Shaping a nanobody against an archaeal ribosomal subunit interface protein

The target, a ribosomal subunit interface protein from Archaea, or possibly one domain of it: MAETIKLGGNIELIGFSELDGGSMIILKKIVGSYARKFSDSLKDFENLVLELTGQGNELEINAKLIVGGKETPANAKDKNLFVALDTTLKKLEKEIK

The starting nanobody: EVQLVESGGGLVKPGGSLRLSCAASGFTFSLFGMAWFRQAPGKEREFVSAIRNKGRTHYADSVKGRFTISRDNAKNSLYLQMNSLRAEDTAVYYCARRGPGYLPFTVESIDYWGQGTLVTVSS

In silico complex, binder last:
């Protein structure tokens, strides 16, 4: 079972515990920016849950955005975590418009 | 500006030992995973050993039990202790930093390389 890290602002990270500190700093900036957008634009924003899976040159971010009890999923794959993350979060933005 | 400067290479007989050092500057060394790669003449650059920022180590099968990677975050330095050296260990050894957003230690995941230090194992 992957470890869960809670960042505050209703953000949960699953499977990110092995990232280097430099990557975690960047991750927090990206996720925080999107969470702030969701919180500002969505009255019933509850949670943003992100799971990192995969290995080698194929990393996958699986996301759930929870608003008023309703889940919106998105995912993306890439060799680089931040590319997969950005793609996933952009898909979530499109899904909730 | 990120810089990685290797030292400690040289000529050694089979069965001998060498200790490689890598001096790092231009970044917060303690936040990054670091690795040694090597390249023998006519061959592709290959993984030797890695150490994560929290200290967990990884080794290629060909060097397990003979090589030891370590780091000293206070000195911004990465080390490779090489024991029981063999002719097939002859290569240029490179200090490498794993780039942000990557999990594996592969040539593709490295964002900065040192200039390399030559290790020659010969009778």

Numbering is sequential along each chain and follows no antibody scheme. The site includes a target loop bearing acidic Glu18 and Asp20, a helix beginning at Gly21, the hydrophobic residues Leu19, Leu52 and Leu59, and loops at Gly56 and Lys79. The nanobody's binding loops CDR1 and CDR2 meet the acidic loop and the start of the helix, while CDR3 reaches across the site.

All structures and binding effects here are computed predictions, and none has been measured. Each step is made from, and compared with, the best design so far, called the working design.

Step 1. The binder's Tyr102, in CDR3, rests against target Lys79 and Asn80. What does Y102H do?

Result: A predicted loss. The variant cannot be placed on the target with confidence, so it is only a guess that the smaller, more polar ring covers these residues less well.

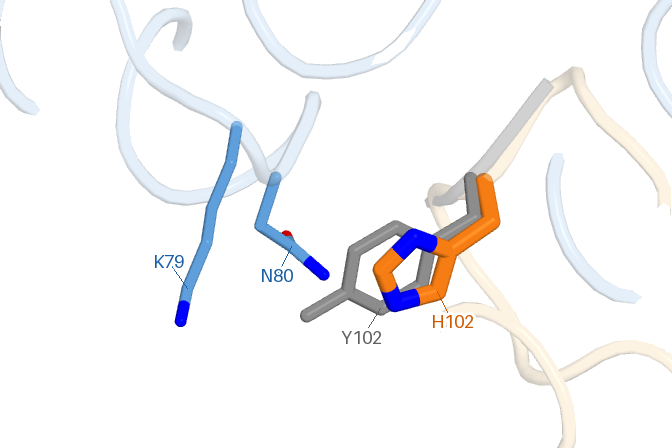
Y102H beside target Lys79 and Asn80, with the old side chain gray, the new one orange and target residues blue. Each close-up shows one of several predicted models, with close polar atoms joined by dashes; a bond that most other predictions lack is treated as absent in the text.

Step 2. Arg98 in CDR3 forms a salt bridge with target Asp20. How does R98K, which keeps the charge, fare?

Result: The predicted effect is strongly negative, and no reliable binding pose emerges. Lysine may lack the reach or the forked hydrogen-bonding tip that arginine offers a carboxylate.

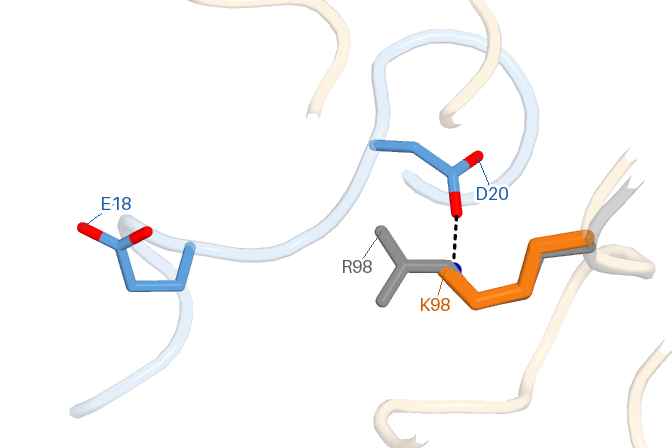
R98K with target Glu18 and Asp20.

Step 3. The binder's Tyr102 touches target Lys79 and Asn80, and its CDR3 neighbour Glu108 forms a salt bridge with that lysine. What follows from Y102N+E108G?

Result: A large predicted loss, again with an uncertain pose. Removing both partners of Lys79 is a plausible cause, though their shares cannot be separated.

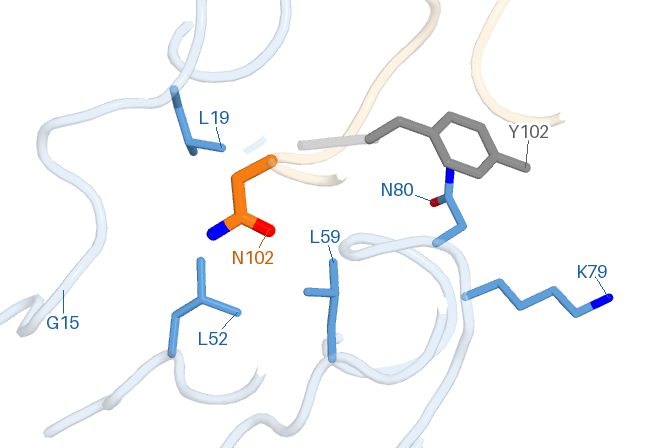
Y102N, laid onto the earlier design's pose, with target Leu19, Leu59, Lys79 and Asn80 among the residues drawn.

Step 4. Phe32 in CDR1 grazes target Asp20 and Gly22, while Pro104 in CDR3 lies against target Gly56. What does F32T+P104D do?

Result: A large predicted gain, and both substitutions enter the working design. Thr32 only brushes Asp20, Asp104 still meets Gly56, and the binder's Leu103 now also reaches target Leu19. Shedding a bulky ring or a rigid proline may let the loops settle better, but neither substitution can be credited alone.

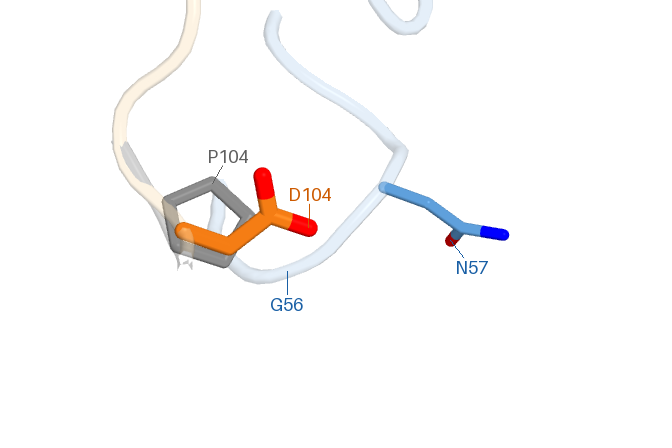
P104D with target Gly56 and Asn57.

Step 5. Arg56 in CDR2 makes a salt bridge with target Glu18, and Leu103 in CDR3 sits against target Leu19 and Leu59. What is the effect of R56E+L103M?

Result: The pair is predicted to impair binding. Met103 keeps both leucine contacts and adds Glu18, but Glu56 puts a negative charge beside that same glutamate. Turning attraction into repulsion is the likelier cause.

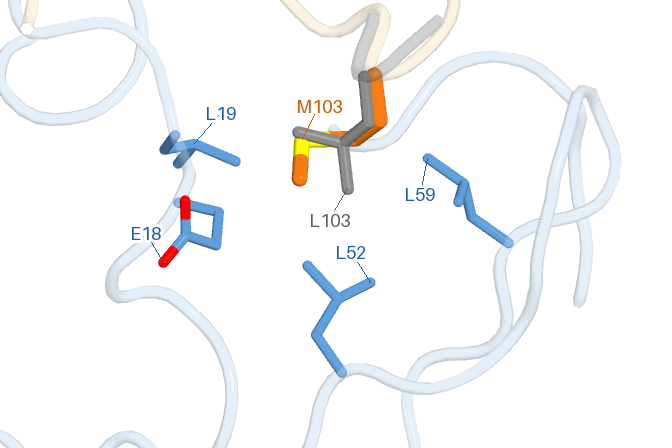
L103M with target Glu18, Leu19, Leu52 and Leu59.

Step 6. Asn53 in CDR2 hydrogen-bonds to the backbone of target Gly21. How does N53D fare?

Result: It is predicted to improve binding and joins the working design. Asp53 keeps the bond and rests against target Asp20, despite their like charges. The binder's Arg52 gains a hydrogen bond to the target's Glu18 backbone, while the binder's Leu31 loses one to Gly21. Aspartate often suits the exposed backbone amides at the start of a helix, which may outweigh the repulsion.

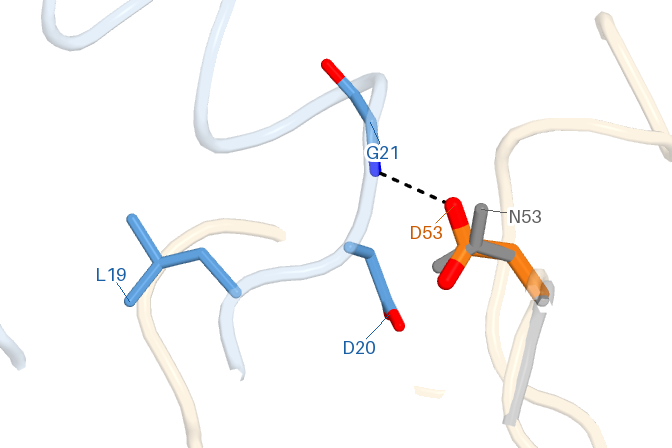
N53D with target Leu19, Asp20 and Gly21.

Step 7. Leu31 in CDR1 touches target Gly21 and shares a backbone hydrogen bond with Gly22, while the binder's Tyr102 covers target Lys79 and Asn80. What comes of L31E+Y102F?

Result: The predicted effect is negative. Both new residues keep the old contacts, and the binder's Pro100 gains one with target Ile26, so the contacts do not explain the loss.

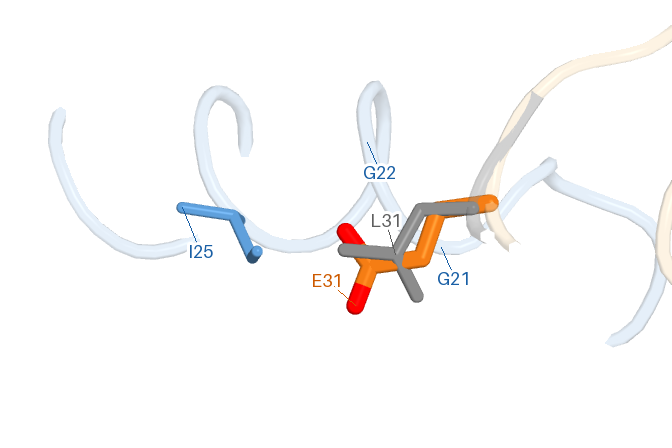
L31E with target Gly21, Gly22 and Ile25.

Step 8. The binder's Leu103 meets target Leu19 and Leu59, and its Glu108 pairs with target Lys79. What does L103W+E108R do?

Result: A large predicted loss. Trp103 adds contacts with target Glu18 and Leu52, but Arg108 sets a positive charge against Lys79, and the binder's Arg52 loses its bond to Glu18. The charge reversal probably hurts, and the bulk of tryptophan may too.

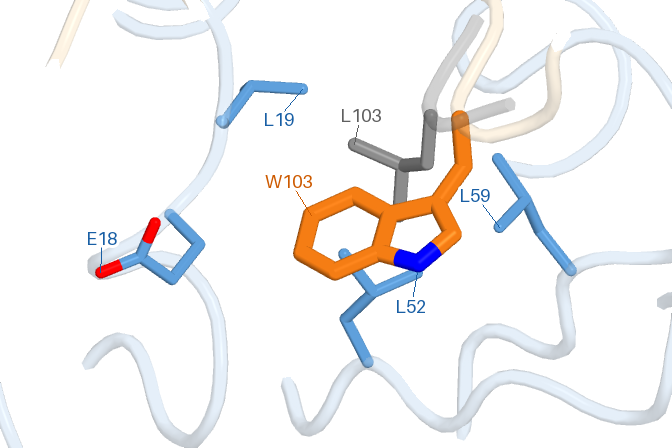
L103W with target Glu18, Leu19, Leu52 and Leu59.

Step 9. Gly33 in CDR1 hydrogen-bonds through its backbone to target Asp20. What happens when G33R gives it a long, positive side chain?

Result: Binding is predicted to weaken. Arg33 touches Asp20 and bonds to the target's Glu18 backbone, but the original hydrogen bond disappears. The binder also loses its Arg52 bond to Glu18 and its Leu103 contact with target Leu19, suggesting that arginine displaces its neighbours.

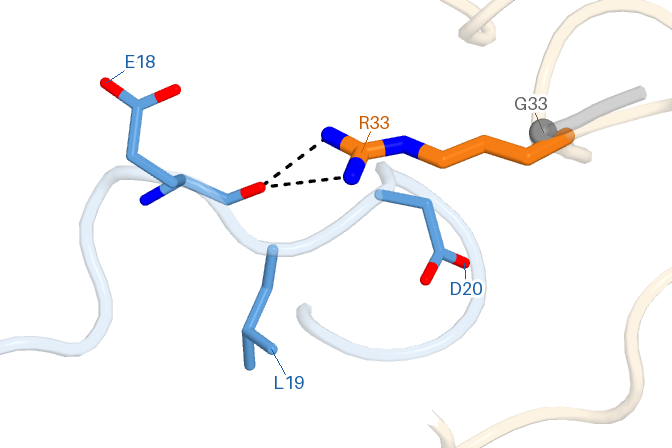
G33R with target Glu18, Leu19 and Asp20.

Step 10. The backbone of Gly101 in CDR3 hydrogen-bonds to target Ser23 and Leu81, and the binder's Asp104 lies against target Gly56. How does G101Y+D104S fare?

Result: The predicted effect is strongly negative. Tyr101 keeps the Leu81 bond and reaches target Phe82, but the Ser23 bond shifts to the binder's Pro100, which lets go of target Asn80. Ser104 merely grazes target Asn57. The loop appears to sit differently, and either substitution could be responsible.

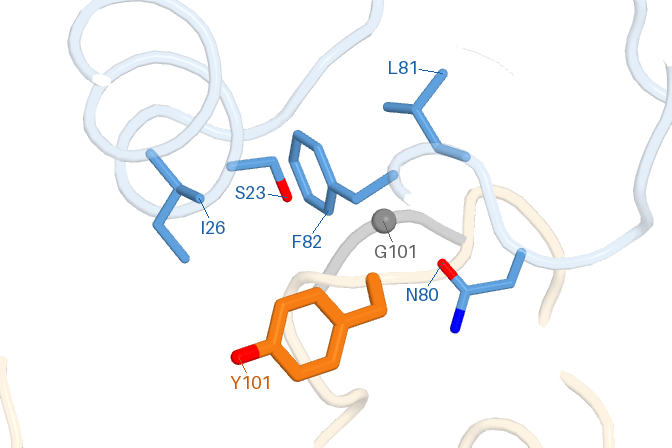
G101Y with target Ser23, Ile26, Asn80, Leu81 and Phe82.

Step 11. The binder's Asp53 contacts target Asp20 and Gly21, and its Leu103 contacts target Leu19 and Leu59. What follows from D53N+L103T?

Result: A large predicted loss. Asn53 keeps both contacts, whereas Thr103 only skims target Leu19, Gly56 and Leu59. Undoing step 6 should cost something, and the shorter, more polar threonine probably adds to that cost.

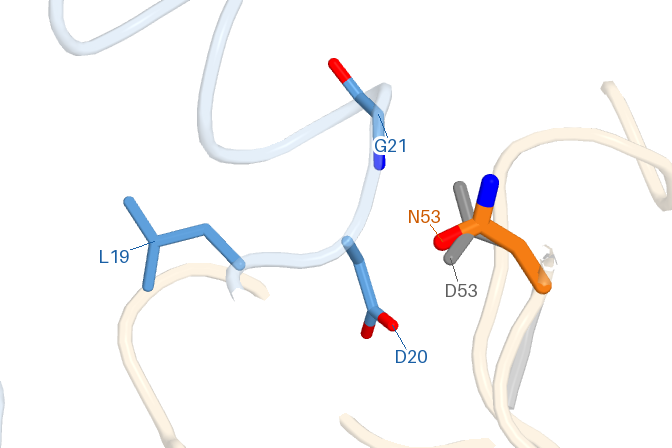
D53N with target Leu19, Asp20 and Gly21.

Step 12. Starting from those same contacts, what does D53N+L103I do, with an isomer of leucine at position 103?

Result: It too is predicted to impair binding greatly. Asn53 behaves as before, and Ile103 touches target Leu59 but misses Leu19. Isoleucine and threonine both branch next to the backbone, so shape may matter here as well as hydrophobicity.

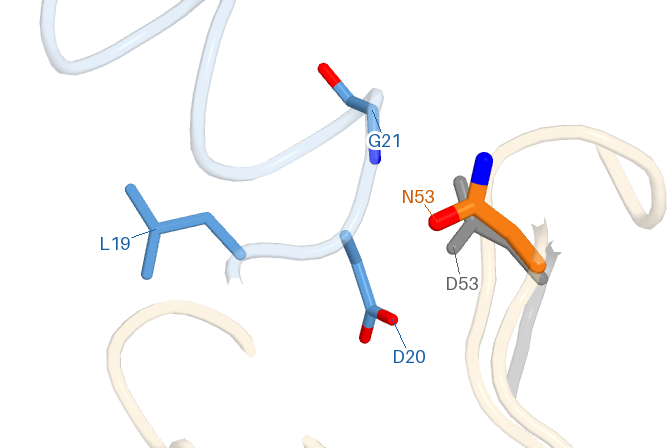
D53N beside target Leu19, Asp20 and Gly21.

Step 13. The binder's Leu31 lies on target Gly21 and bonds to the backbone of Gly22. What is the effect of L31M?

Result: The predicted effect is roughly neutral, and the working design keeps leucine. Met31 retains both contacts and adds target Ile25. Among other shifts, the binder's Lys54 gains a bond to the target backbone while its Arg52 loses one, so the changes may cancel.

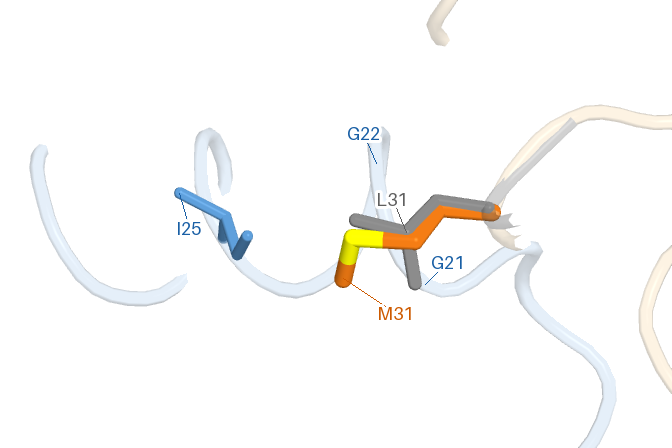
L31M with target Gly21, Gly22 and Ile25.

Step 14. The binder's Gly33 bonds to target Asp20, and its Tyr102 rests on target Lys79 and Asn80. What comes of G33S+Y102Q?

Result: A large predicted loss. Ser33 adds a side-chain hydrogen bond to Asp20, but Gln102 hardly reaches Lys79. The binder's Glu108 loses its salt bridge and its Pro100 loses the bond to Asn80, which points toward the missing ring without ruling out a cost from serine.

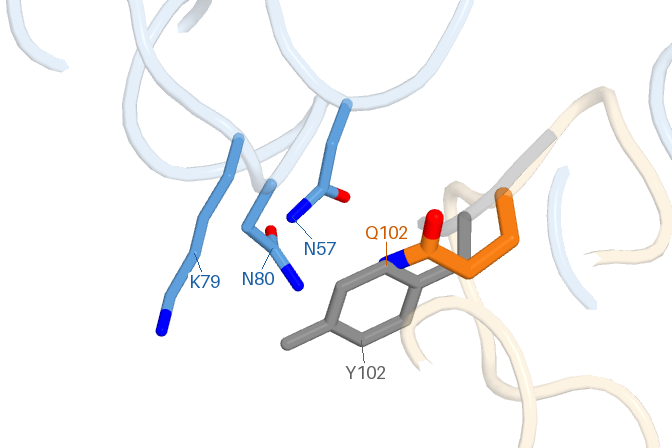
Y102Q with target Asn57, Lys79 and Asn80.

Step 15. The binder's Arg56 pairs with target Glu18, while its Tyr102 covers target Lys79 and Asn80. How does R56N+Y102S fare?

Result: The predicted effect is strongly negative. Neither new residue holds a lasting contact with the target, and the binder's Glu108 parts from Lys79. The design seems to lose its grip in two places at once.

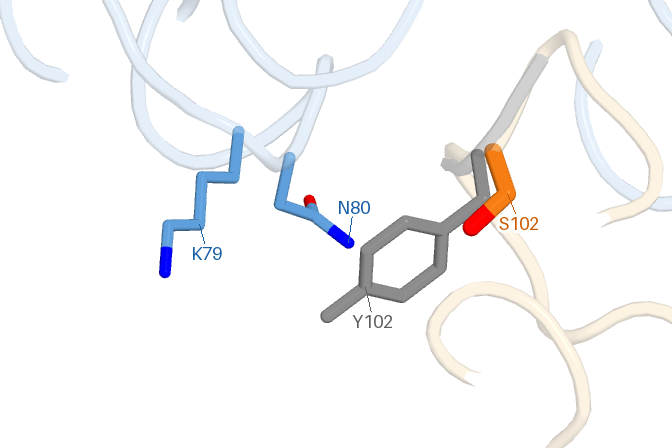
Y102S with target Lys79 and Asn80.

Step 16. What does Y102T do on its own, replacing the binder's ring on target Lys79 and Asn80 with a small, branched side chain?

Result: Binding is predicted to weaken greatly. Thr102 only brushes Asn80, and the binder's Glu108, though unchanged, loses its contact and salt bridge with Lys79. This suggests that the ring helps hold the charged pair together.

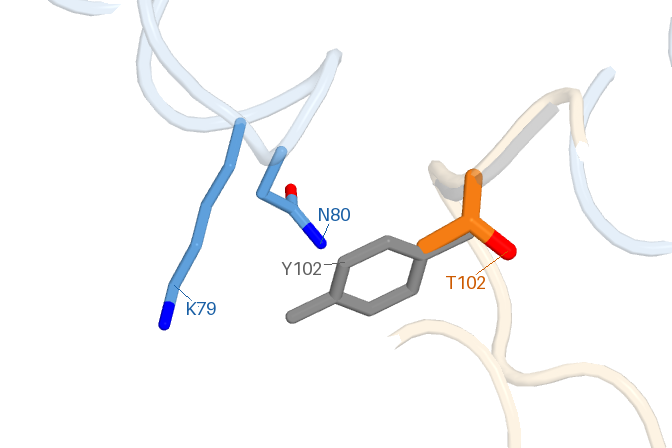
Y102T with target Lys79 and Asn80.

Step 17. The binder's Leu31 meets target Gly21 and Gly22, and Arg52 in CDR2 bonds to the backbone of target Glu18. What follows from L31V+R52Y?

Result: A predicted loss. Val31 keeps the backbone bond and rests on both glycines, while Tyr52 makes only glancing contact with target Glu18 and Asp20. Losing arginine's hydrogen bond and its charge near this acidic loop is the likelier cause.

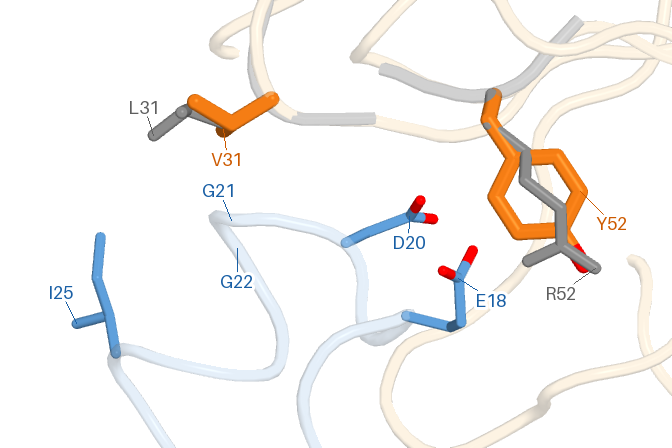
L31V+R52Y with target Glu18, Asp20, Gly21, Gly22 and Ile25.

The best design overall is the working design from step 6, carrying F32T+N53D+P104D. It shows a large predicted gain over the start, and its interface is modelled with confidence.

Its sequence: EVQLVESGGGLVKPGGSLRLSCAASGFTFSLTGMAWFRQAPGKEREFVSAIRDKGRTHYADSVKGRFTISRDNAKNSLYLQMNSLRAEDTAVYYCARRGPGYLDFTVESIDYWGQGTLVTVSS

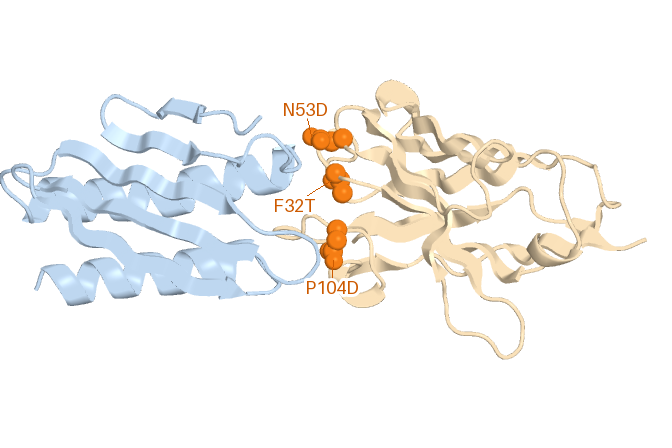
The final complex, with the target pale blue, the binder pale orange and the side chains that differ from the start as orange spheres.

What, then, does this target want from a binder? At its acidic loop, the predictions favor arginines: binder Arg98 paired with Asp20, Arg56 paired with Glu18, and Arg52 on the Glu18 backbone. The case is clearest at 98, where even lysine brings a large predicted loss. Nearby, they favor glycine over arginine at binder position 33, and aspartate over asparagine at 53, facing the start of the target helix.

In CDR3, the predictions favor Tyr102 over target Lys79 and Asn80, with Glu108 completing a salt bridge, and Leu103 against target Leu19 and Leu59. Binder Pro100 and Gly101 supply backbone hydrogen bonds. Binder Thr32 and Asp104 are favored as a pair, and position 31 accepts leucine or methionine.

The predictions argue against small polar residues at binder position 102. Less certainly, because these substitutions come in pairs, they also disfavor charge reversals at 56 and 108, bulk at 101, and threonine or isoleucine at 103. Extra contacts alone are a poor guide, since larger side chains here often touch more of the target with no predicted gain.